Q: A glutamine on a helix of the target, a bacterial antibiotic biosynthesis monooxygenase, offers its polar amide beside a largely nonpolar patch. How should I read edits to a nanobody facing that site?

Target: MIWRRRKEMVAVVAKIRVQEGKMEEALKSMRAFLPHVAQEEGTLLYTVNRDPSDPNLMVVIERYRDHAAFQAHASSPQMAEFFGKAQSFIAAPPELMLLEEIASA

Starting nanobody: QVQLVESGGGLVQPGRSLRLSCAASGYTYNPPLMAWYRQAPGKQRELVASIFSNGRTFYADSVKGRFTISRDNGKNTVYLQMNSLKPEDTAVYYCNVGFTNYWGQGTQVTVSS

A model of the two together, with the target as the first chain:
Amino acid sequence: MIWRRRKEMVAVVAKIRVQEGKMEEALKSMRAFLPHVAQEEGTLLYTVNRDPSDPNLMVVIERYRDHAAFQAHASSPQMAEFFGKAQSFIAAPPELMLLEEIASA
Amino acid sequence: QVQLVESGGGLVQPGRSLRLSCAASGYTYNPPLMAWYRQAPGKQRELVASIFSNGRTFYADSVKGRFTISRDNGKNTVYLQMNSLKPEDTAVYYCNVGFTNYWGQGTQVTVSS
């Protein structure tokens, strides 16, 4: 693998703890948000995942072209709308790991 | 250009109160989540309290009953009322707009006799 000069690439793991019994609501809200994410030019990957061993944990795995692309995603009106809905179904503030992508295939 | 400016820190004796403020600017919409974190020397930054735009709050166990987070949505400003301060509350306090990498410069709170 030839290492590319993408030292600015950003990876994110977001852990969203959902209230007991609210996972369907959470998934519905996420699915309503995903079409906007699909249009974000600098968002390279955005997958919504569930831990099979922890039914109330949603994990989002994300890749962005650079830090500016991450900030555009995080600061968007559509993100604000999503988190406005999320107030009704999350059990705790989401946890973020903001990572520098060192290499990829 | 997003800016976060914390204020209200200082040196106080145990048992006293302080009120921290954080003004957020450069947003075109009301931030859905604002939070206070703190970092003591040699320790990891920890969440103290957070507040959603609908008023829902979360507190660290170590501050429950002593600290109150509030916000003024019209000014994009978040506050932290800190009562019954203890030496263990000594830290730099940072405000954050949730899920962004936007942080202020911090405000020092020192609780000692």

A: Every structure and binding outcome here is computed, not measured. Numbering runs sequentially along each chain, without an antibody scheme. Edits are always to the binder, and each variant is built on and compared with the incumbent, the best design so far.

Q: With Tyr27Ser + Phe99Arg, would the binder hold the target more firmly?

A: No, less firmly, the prediction says. Tyr27 in CDR1 only grazes target Ser75, but Phe99 in CDR3 rests against target Phe83, Pro94 and Leu96. A charge may suit that oily patch poorly, though the variant has no reliable pose to show it.

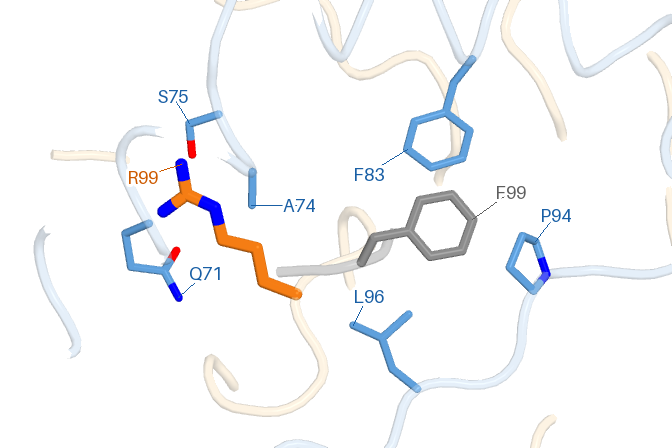
Phe99Arg overlaid on the earlier pose, with the old side chain gray, the new one orange, and target residues including Phe83, Pro94 and Leu96 blue. These views use one predicted model apiece and draw its polar contacts as dashes; some don't hold up in repeat predictions, and the text doesn't count them.

Q: Does binding get worse or better with Thr100Gln?

A: Most likely neither, as modelled. This CDR3 position goes from brushing target Gln71, Ala74 and Ser75 to hydrogen bonding with Gln71, perhaps merely replacing a bond to water. The incumbent stays.

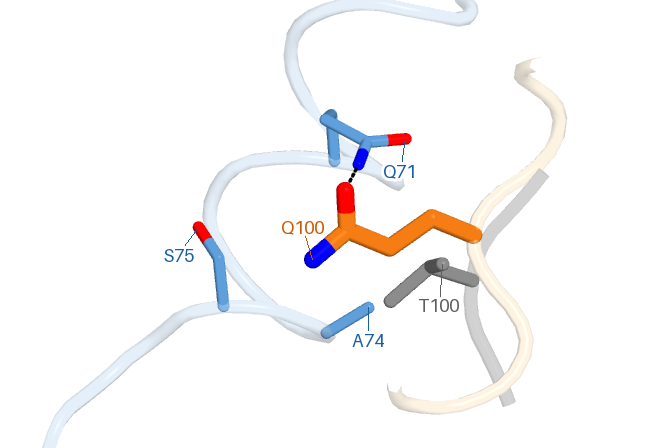
Thr100Gln beside target Gln71, Ala74 and Ser75.

Q: True or false: Ser50Thr + Phe99Val boosts affinity.

A: True, predicted affinity goes up, and both edits carry forward. With an added methyl, Thr50 in CDR2 settles against target Pro93, which serine scarcely reaches. Val99 keeps target Phe83 and Leu96 but gives up Pro94. Either edit could supply the gain.

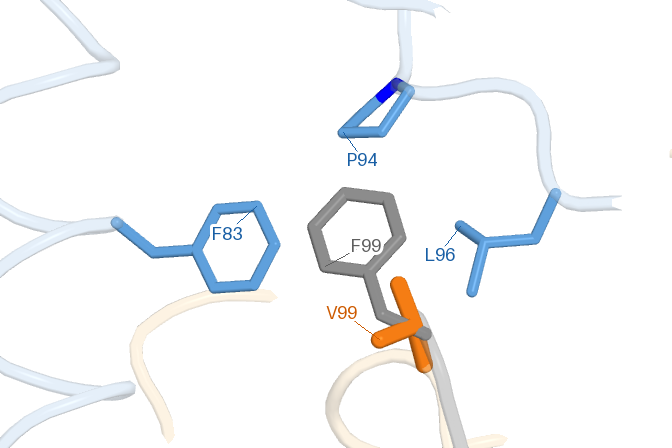
Phe99Val with target Phe83, Pro94 and Leu96.

Q: What does Thr50Tyr + Phe52Glu do to the strength of the complex?

A: It weakens it greatly in the prediction, leaving no dependable pose. Tyrosine may be too bulky where Thr50 meets target Pro93, and glutamate puts a charge where the Phe52 ring lies against target Gln87 and Ile90.

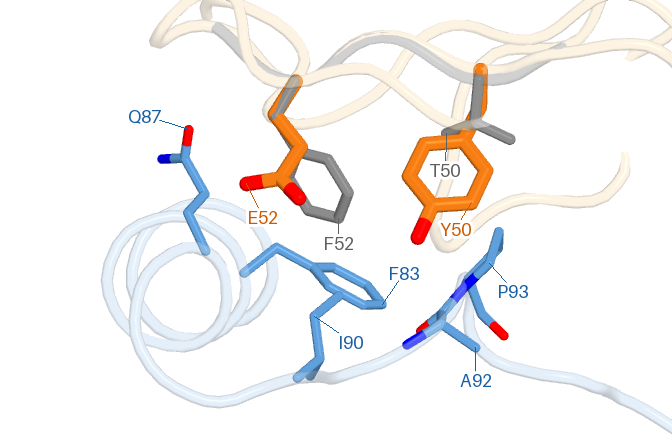
Thr50Tyr + Phe52Glu overlaid on the earlier pose, near target Gln87, Ile90 and Pro93.

Q: After Phe58Tyr + Val99Phe + Asn101Pro, how well does it bind?

A: Less well than before, by prediction. In the incumbent, Phe58 in CDR2 lines the target loop from Ile90 to Pro93, Val99 meets target Phe83 and Leu96, and Asn101 meets target Leu98. The variant's placement is uncertain, so contacts cannot assign blame.

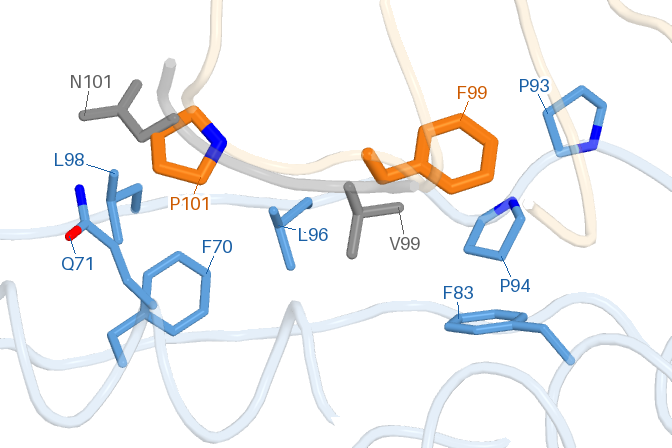
Val99Phe + Asn101Pro near target Phe83, Leu96 and Leu98.

Q: True or false: Tyr27Leu + Phe58Tyr makes a weaker binder.

A: True, it is predicted to be far weaker, with no trustworthy pose. Tyr27 has no lasting contact in the incumbent, so suspicion falls on the hydroxyl added at position 58, beside the target's nonpolar loop. That remains an inference.

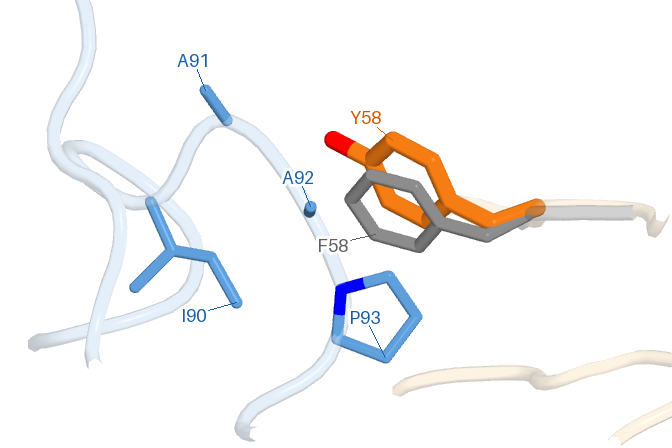
Phe58Tyr overlaid on the earlier pose, beside target Ile90, Ala91, Ala92 and Pro93.

Q: Would Leu33Phe give a firmer hold?

A: Yes, the modelled hold is firmer, and this becomes the incumbent. Leu33 in CDR1 makes no consistent contact, whereas phenylalanine reaches target Phe83 and Pro94, plausibly filling a hydrophobic gap. Binder Val99 also picks up target Ala74.

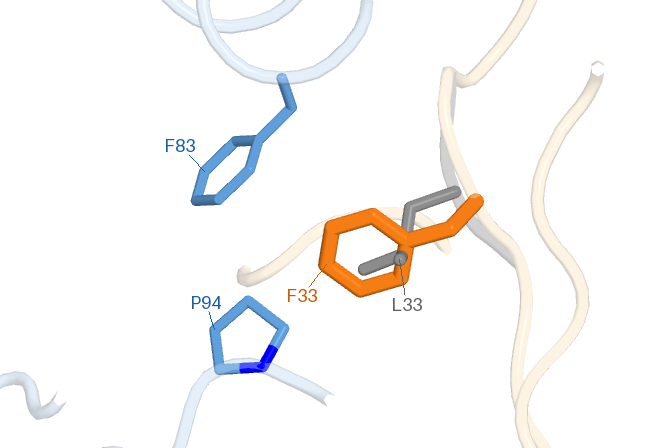
Leu33Phe with target Phe83 and Pro94.

Q: Is binding worse or better with Thr50Ser + Asn101Pro?

A: Much worse, as computed. Ser50 still meets target Pro93, while position 101 shifts from target His67 and Leu98 to Phe70 and Leu96. Contacts with target Ala74, Pro77 and Ala80 fall away elsewhere. Proline's constrained backbone may reshape CDR3, though it is not tested alone.

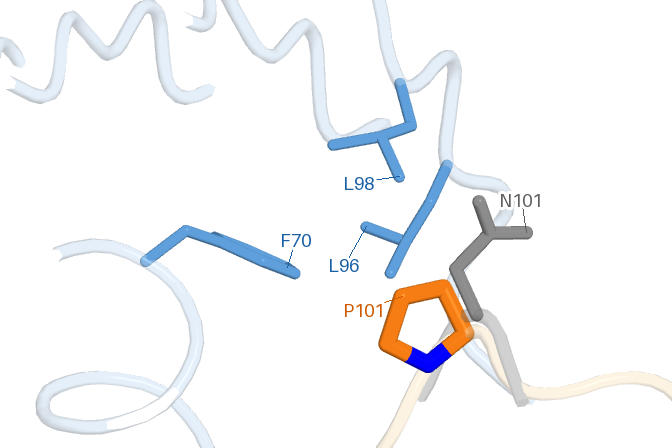
Asn101Pro near target Phe70, Leu96 and Leu98, with the old binder overlaid on the new pose.

Q: True or false: Asn54Lys + Thr100Gln raises affinity.

A: True, expected affinity rises, and both are kept. Lys54 in CDR2 preserves asparagine's backbone hydrogen bond and packing with target Gln87. Gln100 retains target Ala74 and adds a backbone hydrogen bond to Gln71. Binder Phe52, Arg56 and Phe58 gain packing, although Ser53 loses a backbone bond to target Gln87. Thr100Gln alone is neutral in the starting design, so the gain may need Lys54 or the intervening edits.

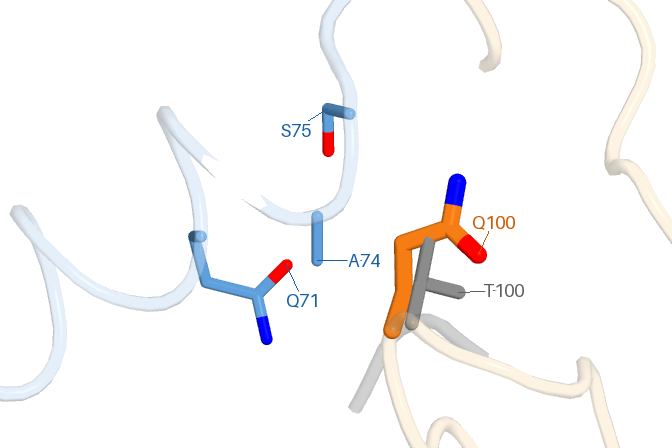
Thr100Gln with target Gln71, Ala74 and Ser75.

Q: What does Phe58Trp do to the complex?

A: It sharply weakens predicted binding. Tryptophan keeps target Ala92 and Pro93 but loses Ile90 and Ala91, and binder Gln100 loses its backbone bond to target Gln71. The larger ring seems to fit the loop poorly and unsettle distant contacts.

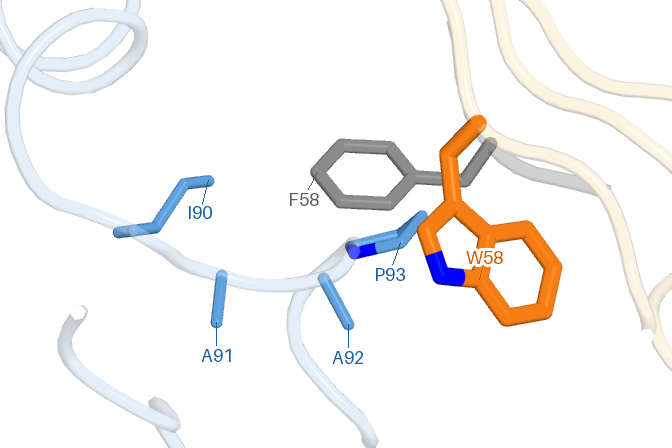
Phe58Trp beside the target loop from Ile90 to Pro93.

Q: How well does it bind after Phe58Ile + Val99Phe + Asn101Phe?

A: Far less well, the prediction says. Phe99 trades target Ala74 for Pro94 and Leu96, and Phe101 adds target Phe70 and Leu96. But Ile58 only skims the loop, and Gln100 loses its bond to target Gln71. Extra hydrophobic contact in CDR3 apparently cannot repay those losses.

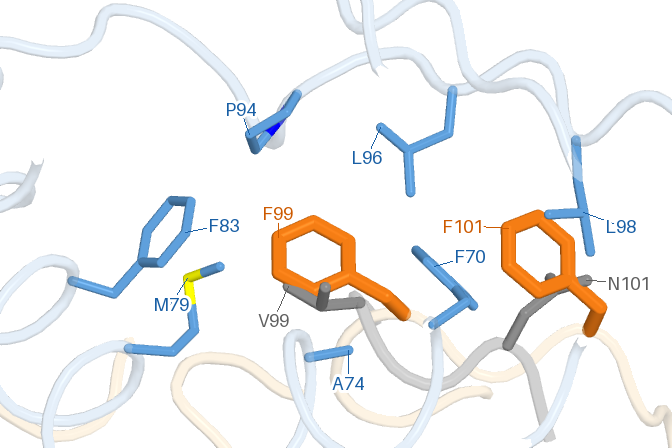
Val99Phe + Asn101Phe among target Phe70, Phe83, Leu96 and Leu98.

Q: True or false: Phe33Ile + Val99Phe + Gln100Thr weakens binding.

A: True, computed binding is weaker. Ile33 still meets target Phe83 and Pro94. Position 99 leaves target Ala74, Met79 and Phe83 for Pro94 and Leu96, while Thr100 touches target Gln71 without the backbone bond. CDR3 may sit less snugly against the target's helices.

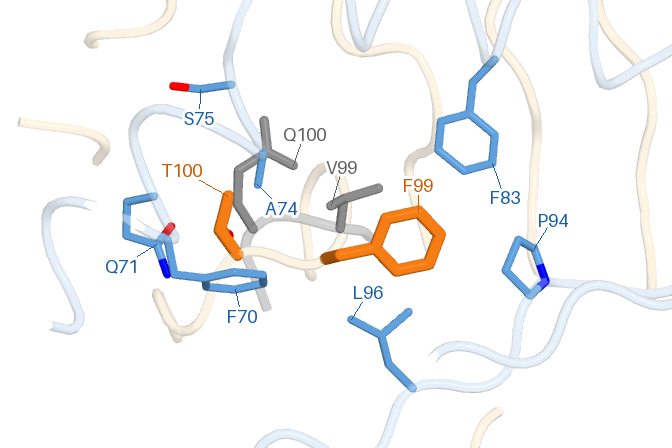
Val99Phe + Gln100Thr near target Gln71, Ala74, Pro94 and Leu96.

Q: Would Phe52Tyr + Tyr102Phe tighten the binder's grip?

A: No, the predicted grip is far looser. Gaining a hydroxyl, position 52 keeps target Gln87 and Ile90 but loses Pro94. Shedding one, position 102 in CDR3 loses its hydrogen bond to target Gln71, and binder Gln100's backbone bond goes too. Either edit could be responsible.

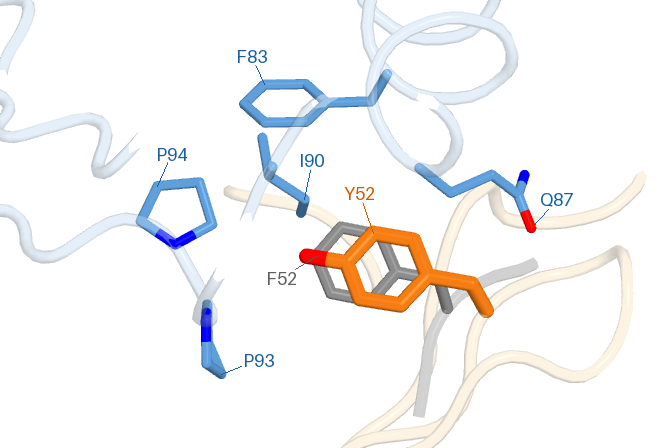
Phe52Tyr with target Gln87, Ile90 and Pro94.

Q: Does Arg56Lys + Thr57Ala make binding worse or better?

A: Most likely neither, by prediction, so the incumbent stands. In CDR2, Arg56's hydrogen bonds to the backbone of target Gln87 and Ile90 give way to lysine packing against both, perhaps an even trade. Position 57 has no stable contact either way.

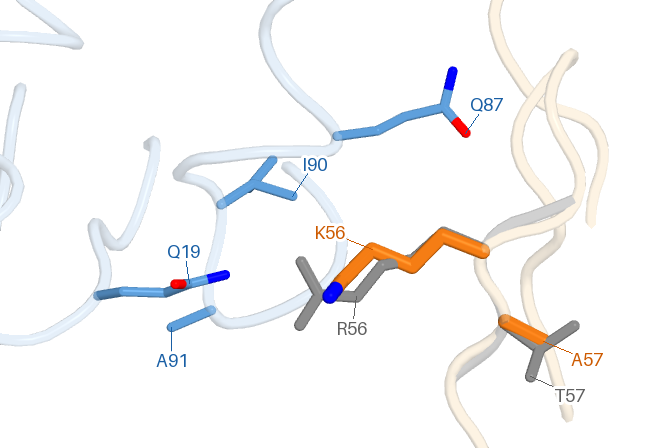
Arg56Lys + Thr57Ala near target Gln87, Ile90 and Ala91.

Q: True or false: Gly55Ser + Phe58Val improves affinity.

A: False; predicted affinity drops steeply, and the binder sits differently. Position 55 loses its faint touch on target Gln87, and position 58 leaves the target loop for Gly84. Valine may be too small to span that loop, or the CDR2 turn may need glycine's flexibility.

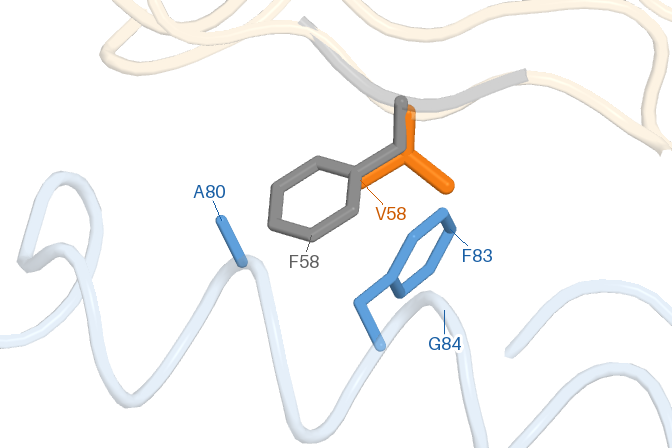
Phe58Val near target Ala80, Phe83 and Gly84, with the old binder overlaid on the new pose.

Q: What does Tyr29Ala + Arg56Lys + Tyr102Ile do to the complex's strength?

A: It strengthens the modelled complex, and all three carry forward. Lys56 replaces arginine's bonds to the target backbone with a backbone bond to target Gln87 and packing on Gln87 and Ile90. Binder Gly55 gains a backbone bond to that glutamine too. Yet Ala29 loses target Pro77, and Ile102 loses the hydrogen bond to target Gln71, so contacts explain this only partly.

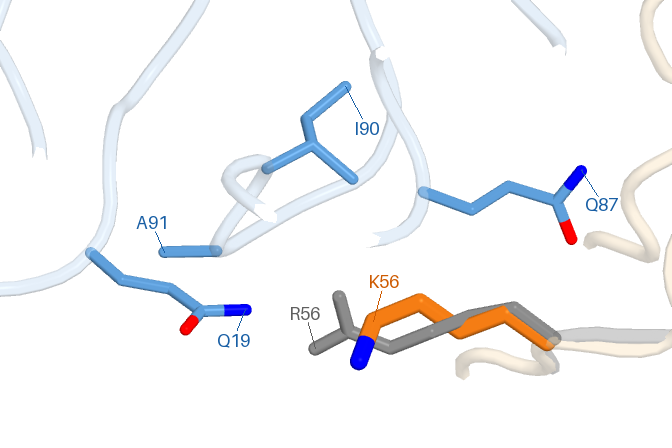
Arg56Lys beside target Gln87, Ile90 and Ala91.

Q: After Thr28Lys + Asn30Thr, how well does it bind?

A: It is expected to bind about as well as before, and neither edit is kept. Both CDR1 positions lack steady contacts in the incumbent, and afterwards Thr30 merely grazes target Ala80.

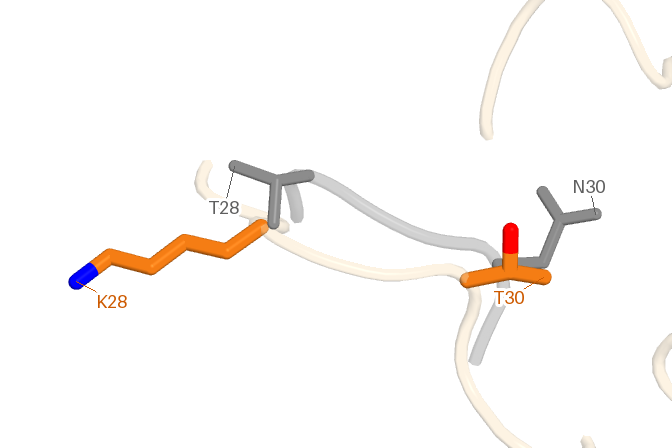
Thr28Lys + Asn30Thr, with no target residue close enough to draw.

Q: Which design is best overall?

A: The one carrying Tyr29Ala + Leu33Phe + Ser50Thr + Asn54Lys + Arg56Lys + Phe99Val + Thr100Gln + Tyr102Ile. It is predicted to bind far better than the start, with a confidently modelled interface.

Final nanobody: QVQLVESGGGLVQPGRSLRLSCAASGYTANPPFMAWYRQAPGKQRELVATIFSKGKTFYADSVKGRFTISRDNGKNTVYLQMNSLKPEDTAVYYCNVGVQNIWGQGTQVTVSS

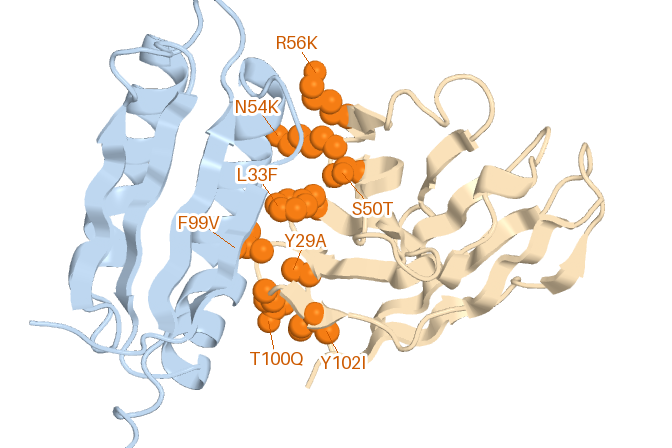
The whole final complex, with the target pale blue, the binder pale orange and side chains that differ from the start as orange spheres.

Q: So what does this target want from a binder?

A: The predictions favor well-fitted nonpolar side chains: Phe58 along target Ile90 to Pro93, Phe33 on target Phe83 and Pro94, and Phe52 on target Gln87, Ile90 and Pro94. Single edits support the first two. Compact Thr50 against target Pro93 and Val99 against target Phe83 are favored as a pair.

Around that core, the favored design hydrogen bonds to target Gln87 through binder residues 53 to 56, mostly by backbone, and to target Gln71 through Gln100.

The predictions argue against replacing Phe58, since every variant doing so fares worse. Less certainly, because the edits come in groups, they disfavor arginine or a restored phenylalanine at 99, glutamate or tyrosine at 52, bulk at 50 and proline at 101.